Student: What are the two sequences?

Tutor: The target is an OmpR/PhoB-type domain-containing protein from an unclassified Leptolyngbya, possibly just one domain of it: MARQARSETLMLEDLFLKSGRSTIVDYQTMKDCVGIDLREKRYLMRSVKRRLWNLHQICVSPVQDKGYYIHG

The starting design is an 89-residue minibinder: SATKEELEFVKKQKALFKEIDAAVKAANNGGYSIKDQDEVYDSAVLNTEDIIKKLKNLPHAGEFSGLIKEYEGYLANYKKKAKELKALQ

Predicted complex (target, then binder):
């Protein structure tokens, strides 16, 4: 059964999946992907992090002034 | 006693918890802003709660009570730290 999610959430999820563990997805790359500076709309990352953890067992965390590190 | 499937699942949860703790350690050691540290701890709370819930739902959860108690200790610490970080903002 499909769950509804914002298109930005799904696009960012795919970006993180394609980037791979032990990499950083910088804020500019995220902005190029979804047209949003995630520092300005940080709440969008809550759903992205929840999906990455629940569906893919991927932990991500912010790296100051760079973006998000993908652990593992 | 715990099944082979349960033991493999617990092994996976231990590996996932190591990733949570690595993120917390990176936030503590890496010059993170208070806001970024808070985000790391909020995620650690949610993800550790998920692990504890899954362990408690195992058919033989009682065999893992020591591990569950250990993770509940980490969770309490993560919640306390998250609260302290929010107070600094």
């Amino acid at each position: 059964m499909a769950r509804q999610a914002r298109s930005e959430t799904l696009m960012l999820e795919d970006l993180f999946l394609k980037s791979g563990r032990s990499t950083i997805v910088d804020y500019q790359t995220m902005k190029d992907c979804v047209g949003i500076d995630l520092r300005e709309k940080r709440y969008l990352m809550r759903s992205v992090k929840r999906r990455l953890w629940n569906l893919h067992q991927i932990c991500v965390s912010p790296v100051q002034d760079k973006g998000y590190y993908i652990h593992g | 006693s715990a099944t082979k499937e349960e033991l493999e699942f617990v092994k996976k949860q231990k590996a996932l918890f190591k990733e949570i703790d690595a993120a917390v350690k990176a936030a503590n050691n890496g010059g993170y802003s208070i806001k970024d540290q808070d985000e790391v701890y909020d995620s650690a709370v949610l993800n550790t709660e998920d692990i504890i819930k899954k362990l408690k739902n195992l058919p033989h959860a009682g065999e893992f009570s020591g591990l569950i108690k250990e993770y509940e200790g980490y969770l309490a610490n993560y919640k306390k730290k998250a609260k302290e970080l929010k107070a600094l903002q």

Student: Where is the site?

Tutor: It spans a helical stretch of the target, with Arg42, Arg46, Lys49, Arg50 and Trp53, and nearby strands and loops, including Gln57, Pro62, Gln64, Tyr68 and His71. The binder meets it with two helices and the loop between them. All structures and binding effects here are computed, coming from a model's assessment of the interface rather than from measurement.

Student: What does Glu19Arg do, in the binder's first helix?

Tutor: It ranks far worse, so the starting design stays the running best. Glu19 only grazes the target's Cys59, His71 and Gly72. Arginine rests against His71, but binder Glu39 stops packing against target Lys49. Added positive charge may suit this basic target poorly.

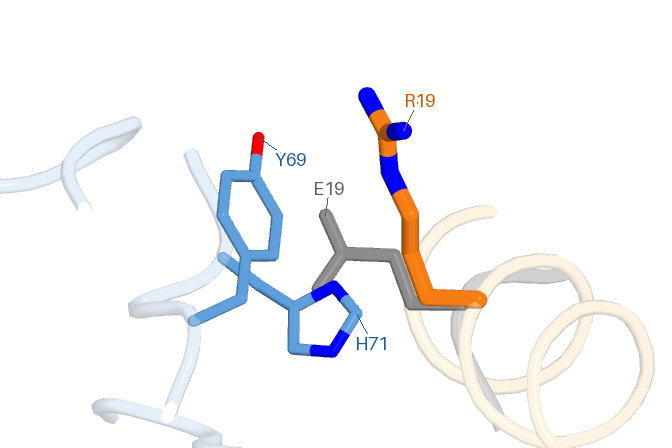
Glu19Arg near target Tyr69 and His71, with the old binder overlaid on the new pose, the old side chain gray, the new one orange and target residues blue. Each close-up shows one of several predicted models, with close polar atoms joined by dashes; the text follows the consensus of the predictions, so the two can differ.

Student: And Lys12Phe, in the same helix?

Tutor: The ranking hardly moves. Lysine brushes the target's Gln57 and phenylalanine lies more fully against it, but the extra contact brings no evident benefit and is not kept.

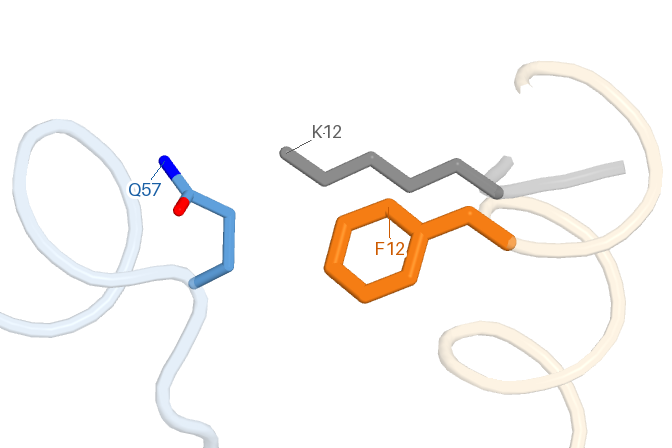
Lys12Phe beside target Gln57.

Student: What about Val40Ala, in the second helix?

Tutor: That mutant is expected to be a much weaker binder. Valine sits against the target's Pro62, and with alanine the model finds no reliable placement for the binder. Losing two methyl groups probably leaves the proline ring poorly covered.

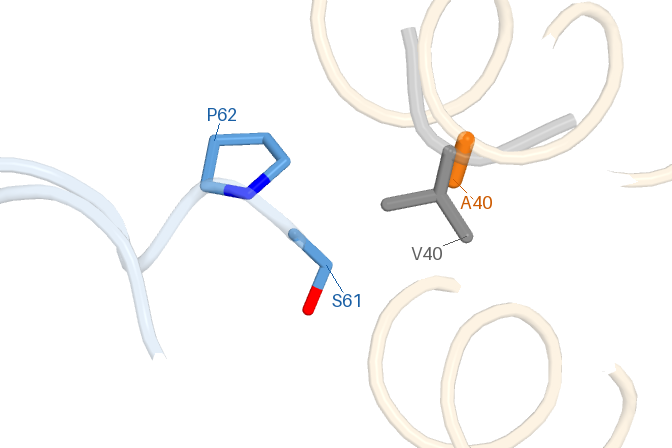
Val40Ala near target Ser61 and Pro62.

Student: How does Lys35Glu fare, near the start of that helix?

Tutor: It ranks better and becomes the running best. Both side chains lie against the target's Arg42, so the swap plausibly replaces repulsion with attraction, though no salt bridge appears in this pose. The binder also shifts: its Leu16 moves from target Trp53 to Gly72, its Glu19 hydrogen-bonds to Tyr69, and its loop loses hydrogen bonds to Pro62 and Gln64.

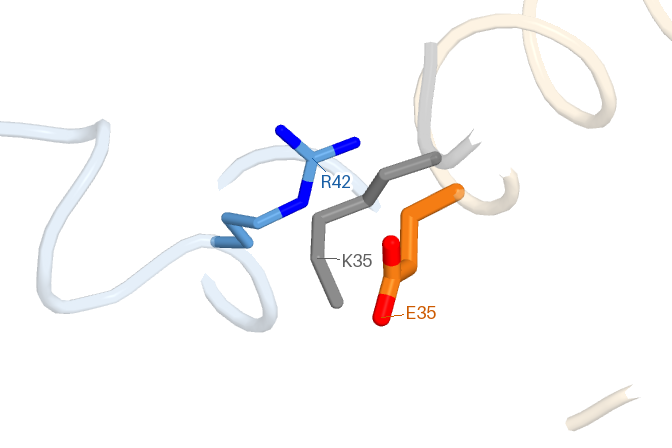
Lys35Glu beside target Arg42.

Student: With Glu35 in place, what about Glu39Pro, a turn further along?

Tutor: It ranks far worse. Glu39 forms salt bridges with the target's Arg42 and Lys49, hydrogen-bonds to Tyr68, and nestles against that ring and Pro62. The mutant has no dependable pose. Proline lacks the charge and may also disturb the helix.

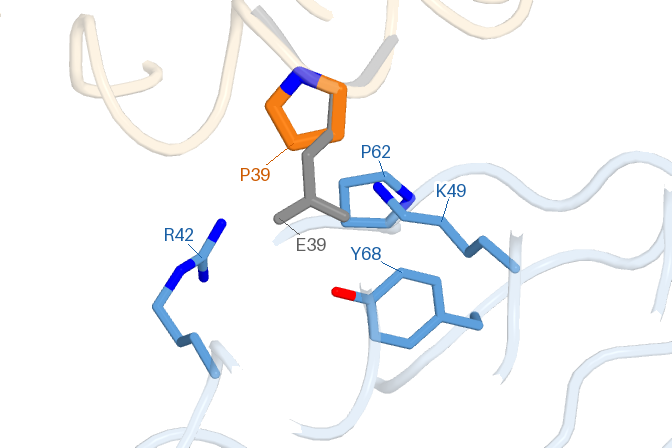
Glu39Pro overlaid on the earlier pose, with target Arg42, Lys49, Pro62 and Tyr68.

Student: And Glu39Arg?

Tutor: Again, a much weaker binder is expected, and its placement is uncertain. Arginine suits a helix, but it would put positive charge where glutamate pairs with the target's Arg42 and Lys49.

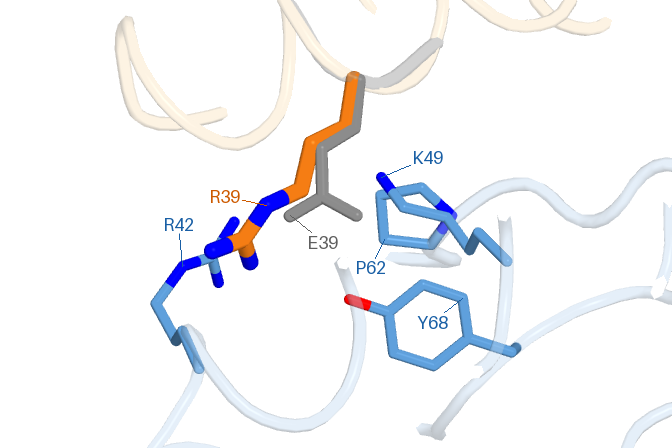
Glu39Arg overlaid on the earlier pose, with target Arg42, Lys49, Pro62 and Tyr68.

Student: What happens with Ser43Leu, on the same face?

Tutor: The mutant ranks far below the running best. Serine here hydrogen-bonds to the target's Ser61 and the backbone of Val60, while leucine yields no convincing complex. It has no hydroxyl and may be too bulky to fit beside the strand.

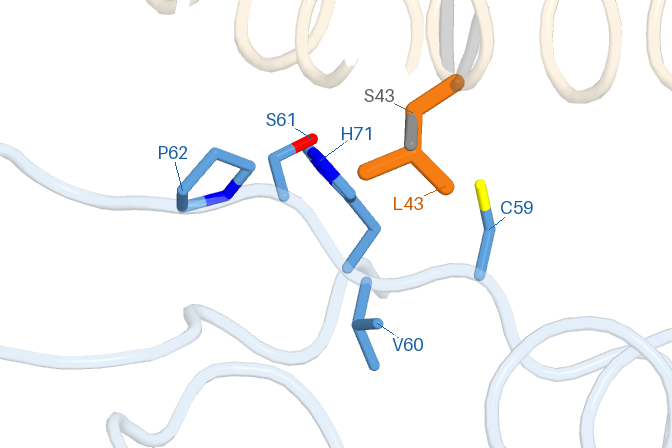
Ser43Leu overlaid on the earlier pose, with target Cys59, Val60, Ser61, Pro62 and His71.

Student: Back in the first helix, what does Leu16Phe do?

Tutor: It ranks worse. Leucine touches the target's Gly72, and phenylalanine reaches His71 as well. That added contact doesn't explain the drop, though the ring may simply fit less well.

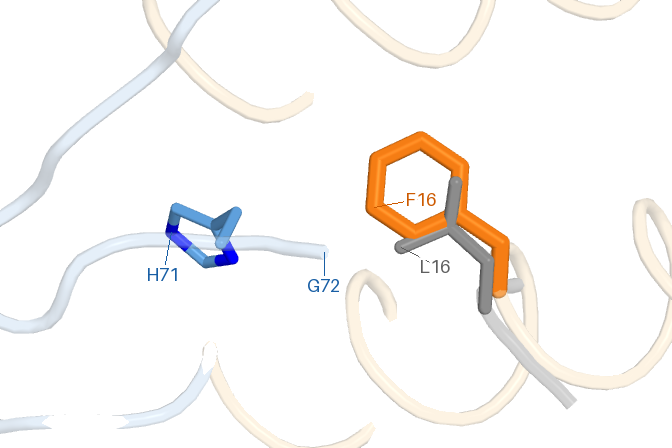
Leu16Phe near target His71 and Gly72.

Student: What about Glu39Ile?

Tutor: It is expected to be a far weaker binder. Isoleucine could in principle cover the target's Pro62 and Tyr68, yet no credible pose emerges. Like proline and arginine, it lacks a carboxylate for Arg42, Lys49 and the tyrosine hydroxyl, the likely common cause.

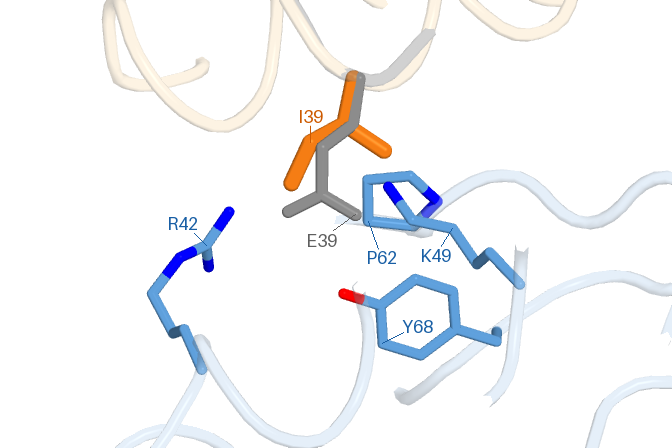
Glu39Ile overlaid on the earlier pose, with target Arg42, Lys49, Pro62 and Tyr68.

Student: And Leu46His, further down the second helix?

Tutor: This one ranks better, joining Glu35 in the running best. Leucine leans on the target's Trp53, whereas histidine lies against Arg50, which may prefer a polar ring as its neighbor. The pose shifts too, so the gain may not be local: binder Leu16 returns to Trp53 and Gln57, and binder Glu19 trades Tyr69 for His71.

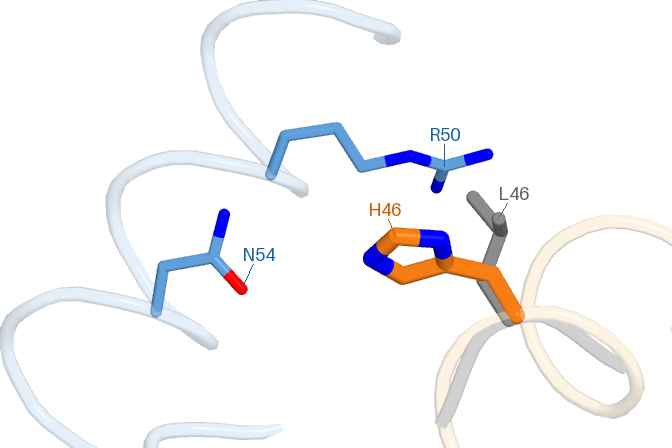
Leu46His near target Arg50 and Asn54, with the old binder overlaid on the new pose.

Student: How about Gln13Arg, in the first helix?

Tutor: It ranks far worse. Neither side chain makes lasting contact with the target, although binder Tyr32 loses its hold on target Val63. The contacts don't really account for so large a drop.

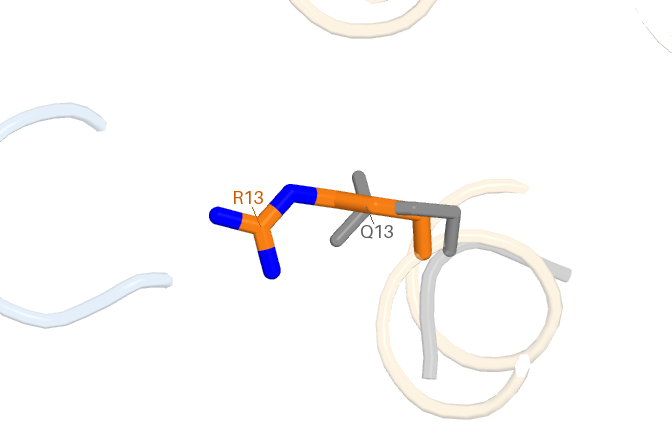
Gln13Arg, with no target residue close enough to be drawn.

Student: What does Asp42Glu do, midway along the second helix?

Tutor: It ranks about level, so aspartate stays. Aspartate only skims the target's Arg46, and the longer glutamate forms a salt bridge with it. A new ion pair need not improve a design, perhaps because either acid already complements the nearby charge.

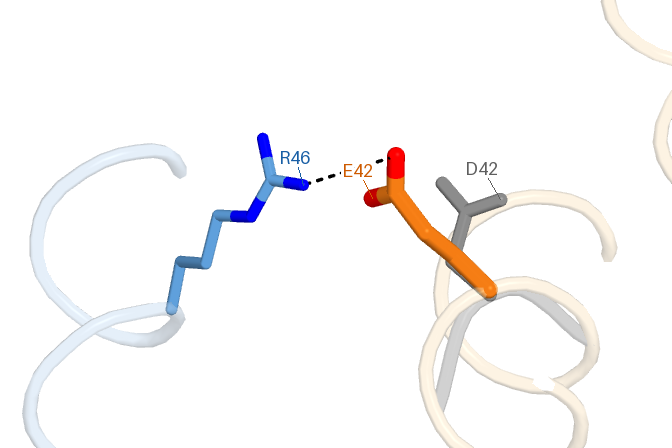
Asp42Glu beside target Arg46.

Student: And Asp36Thr, early in that helix?

Tutor: A stronger binder is expected, and Thr36 enters the running best alongside Glu35 and His46. Aspartate has a salt bridge to the target's Arg42. Threonine instead hydrogen-bonds to Arg42 and Gln64, still touching Pro62. Binder Ser33 gains a hydrogen bond to Gln64 and binder Glu19 reaches Cys59, while binder Tyr32 loses its bond to the Pro62 backbone. With Glu35 and Glu39 nearby, linking Arg42 to Gln64 may be worth more than another charge.

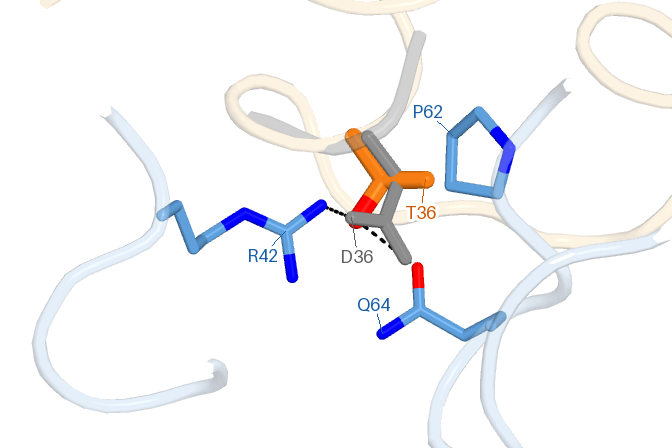
Asp36Thr among target Arg42, Pro62 and Gln64.

Student: What about Leu16Lys?

Tutor: It ranks far worse. Lysine touches the target's Trp53 and Gln57 just as leucine does, but binder Glu19 loses Cys59 and binder His46 loses Arg50. Together with the phenylalanine result, this suggests that the spot prefers leucine's shape and nonpolar character.

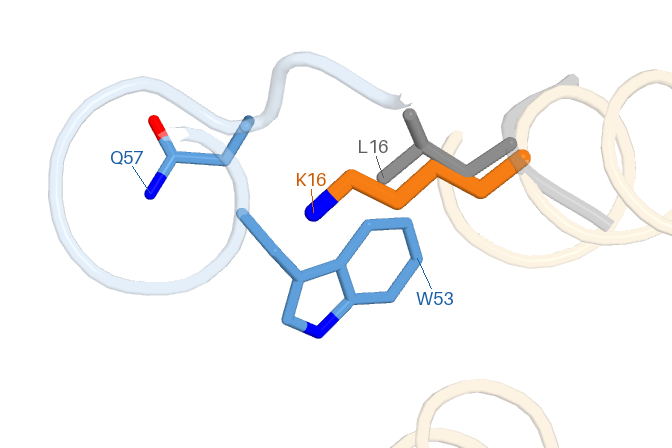
Leu16Lys beside target Trp53 and Gln57.

Student: And Glu19Lys?

Tutor: Expect a much weaker binder. Glu19 now rests against the target's Cys59 and His71 and hydrogen-bonds to the Gly72 backbone, whereas the lysine mutant cannot be placed with confidence. Arginine also fares badly here, which points to the charge reversal.

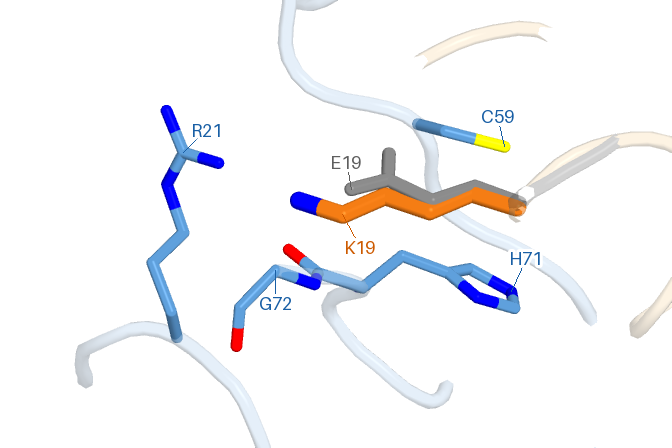
Glu19Lys overlaid on the earlier pose, with target Arg21, Cys59, His71 and Gly72.

Student: What does Glu35Asp do?

Tutor: The ranking is essentially unchanged, and glutamate stays. By now Glu35 has a salt bridge to the target's Arg42, while aspartate hydrogen-bonds to that arginine through its own backbone. Having an acid in place of lysine seems to matter more than the exact contact.

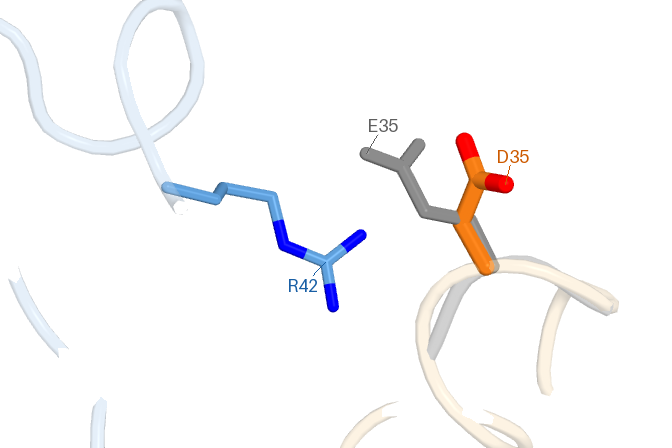
Glu35Asp beside target Arg42.

Student: Which design is best overall?

Tutor: The one carrying Lys35Glu, Asp36Thr and Leu46His. It ranks far better than the start, and its interface is predicted with confidence: SATKEELEFVKKQKALFKEIDAAVKAANNGGYSIETQDEVYDSAVHNTEDIIKKLKNLPHAGEFSGLIKEYEGYLANYKKKAKELKALQ

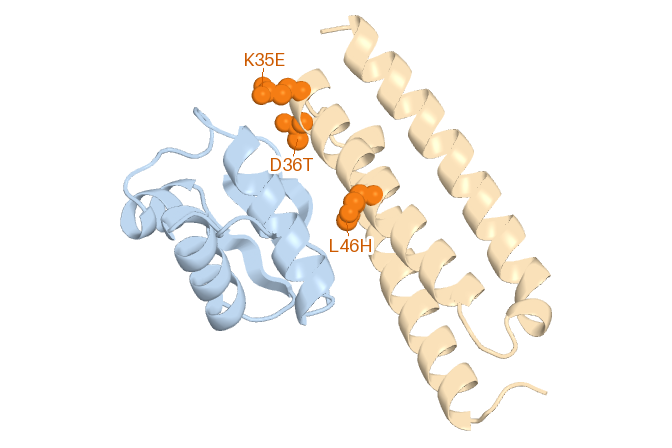
The final complex, with the target pale blue, the binder pale orange and the side chains that differ from the start as orange spheres.

Student: So what does this target want from a binder?

Tutor: The predictions favor acids facing its basic patch, notably Glu39 between target Arg42, Lys49 and Tyr68, with either acid at binder positions 35 and 42. They favor Thr36 linking target Arg42 and Gln64, Val40 covering Pro62, a small polar Ser43, and His46 beside Arg50.

In the first helix, they favor Leu16 against target Trp53 and Gln57, and Glu19 by His71 and Gly72. Binder Ile20, Asn47, Asp50 and Ile51 also gather around Trp53, though no mutation tests them.

The predictions argue against positive charge at binder positions 13, 16, 19, 35 and 39, against losing the carboxylate at 39, and against shrinking Val40 or putting bulkier hydrophobic side chains at 16 and 43.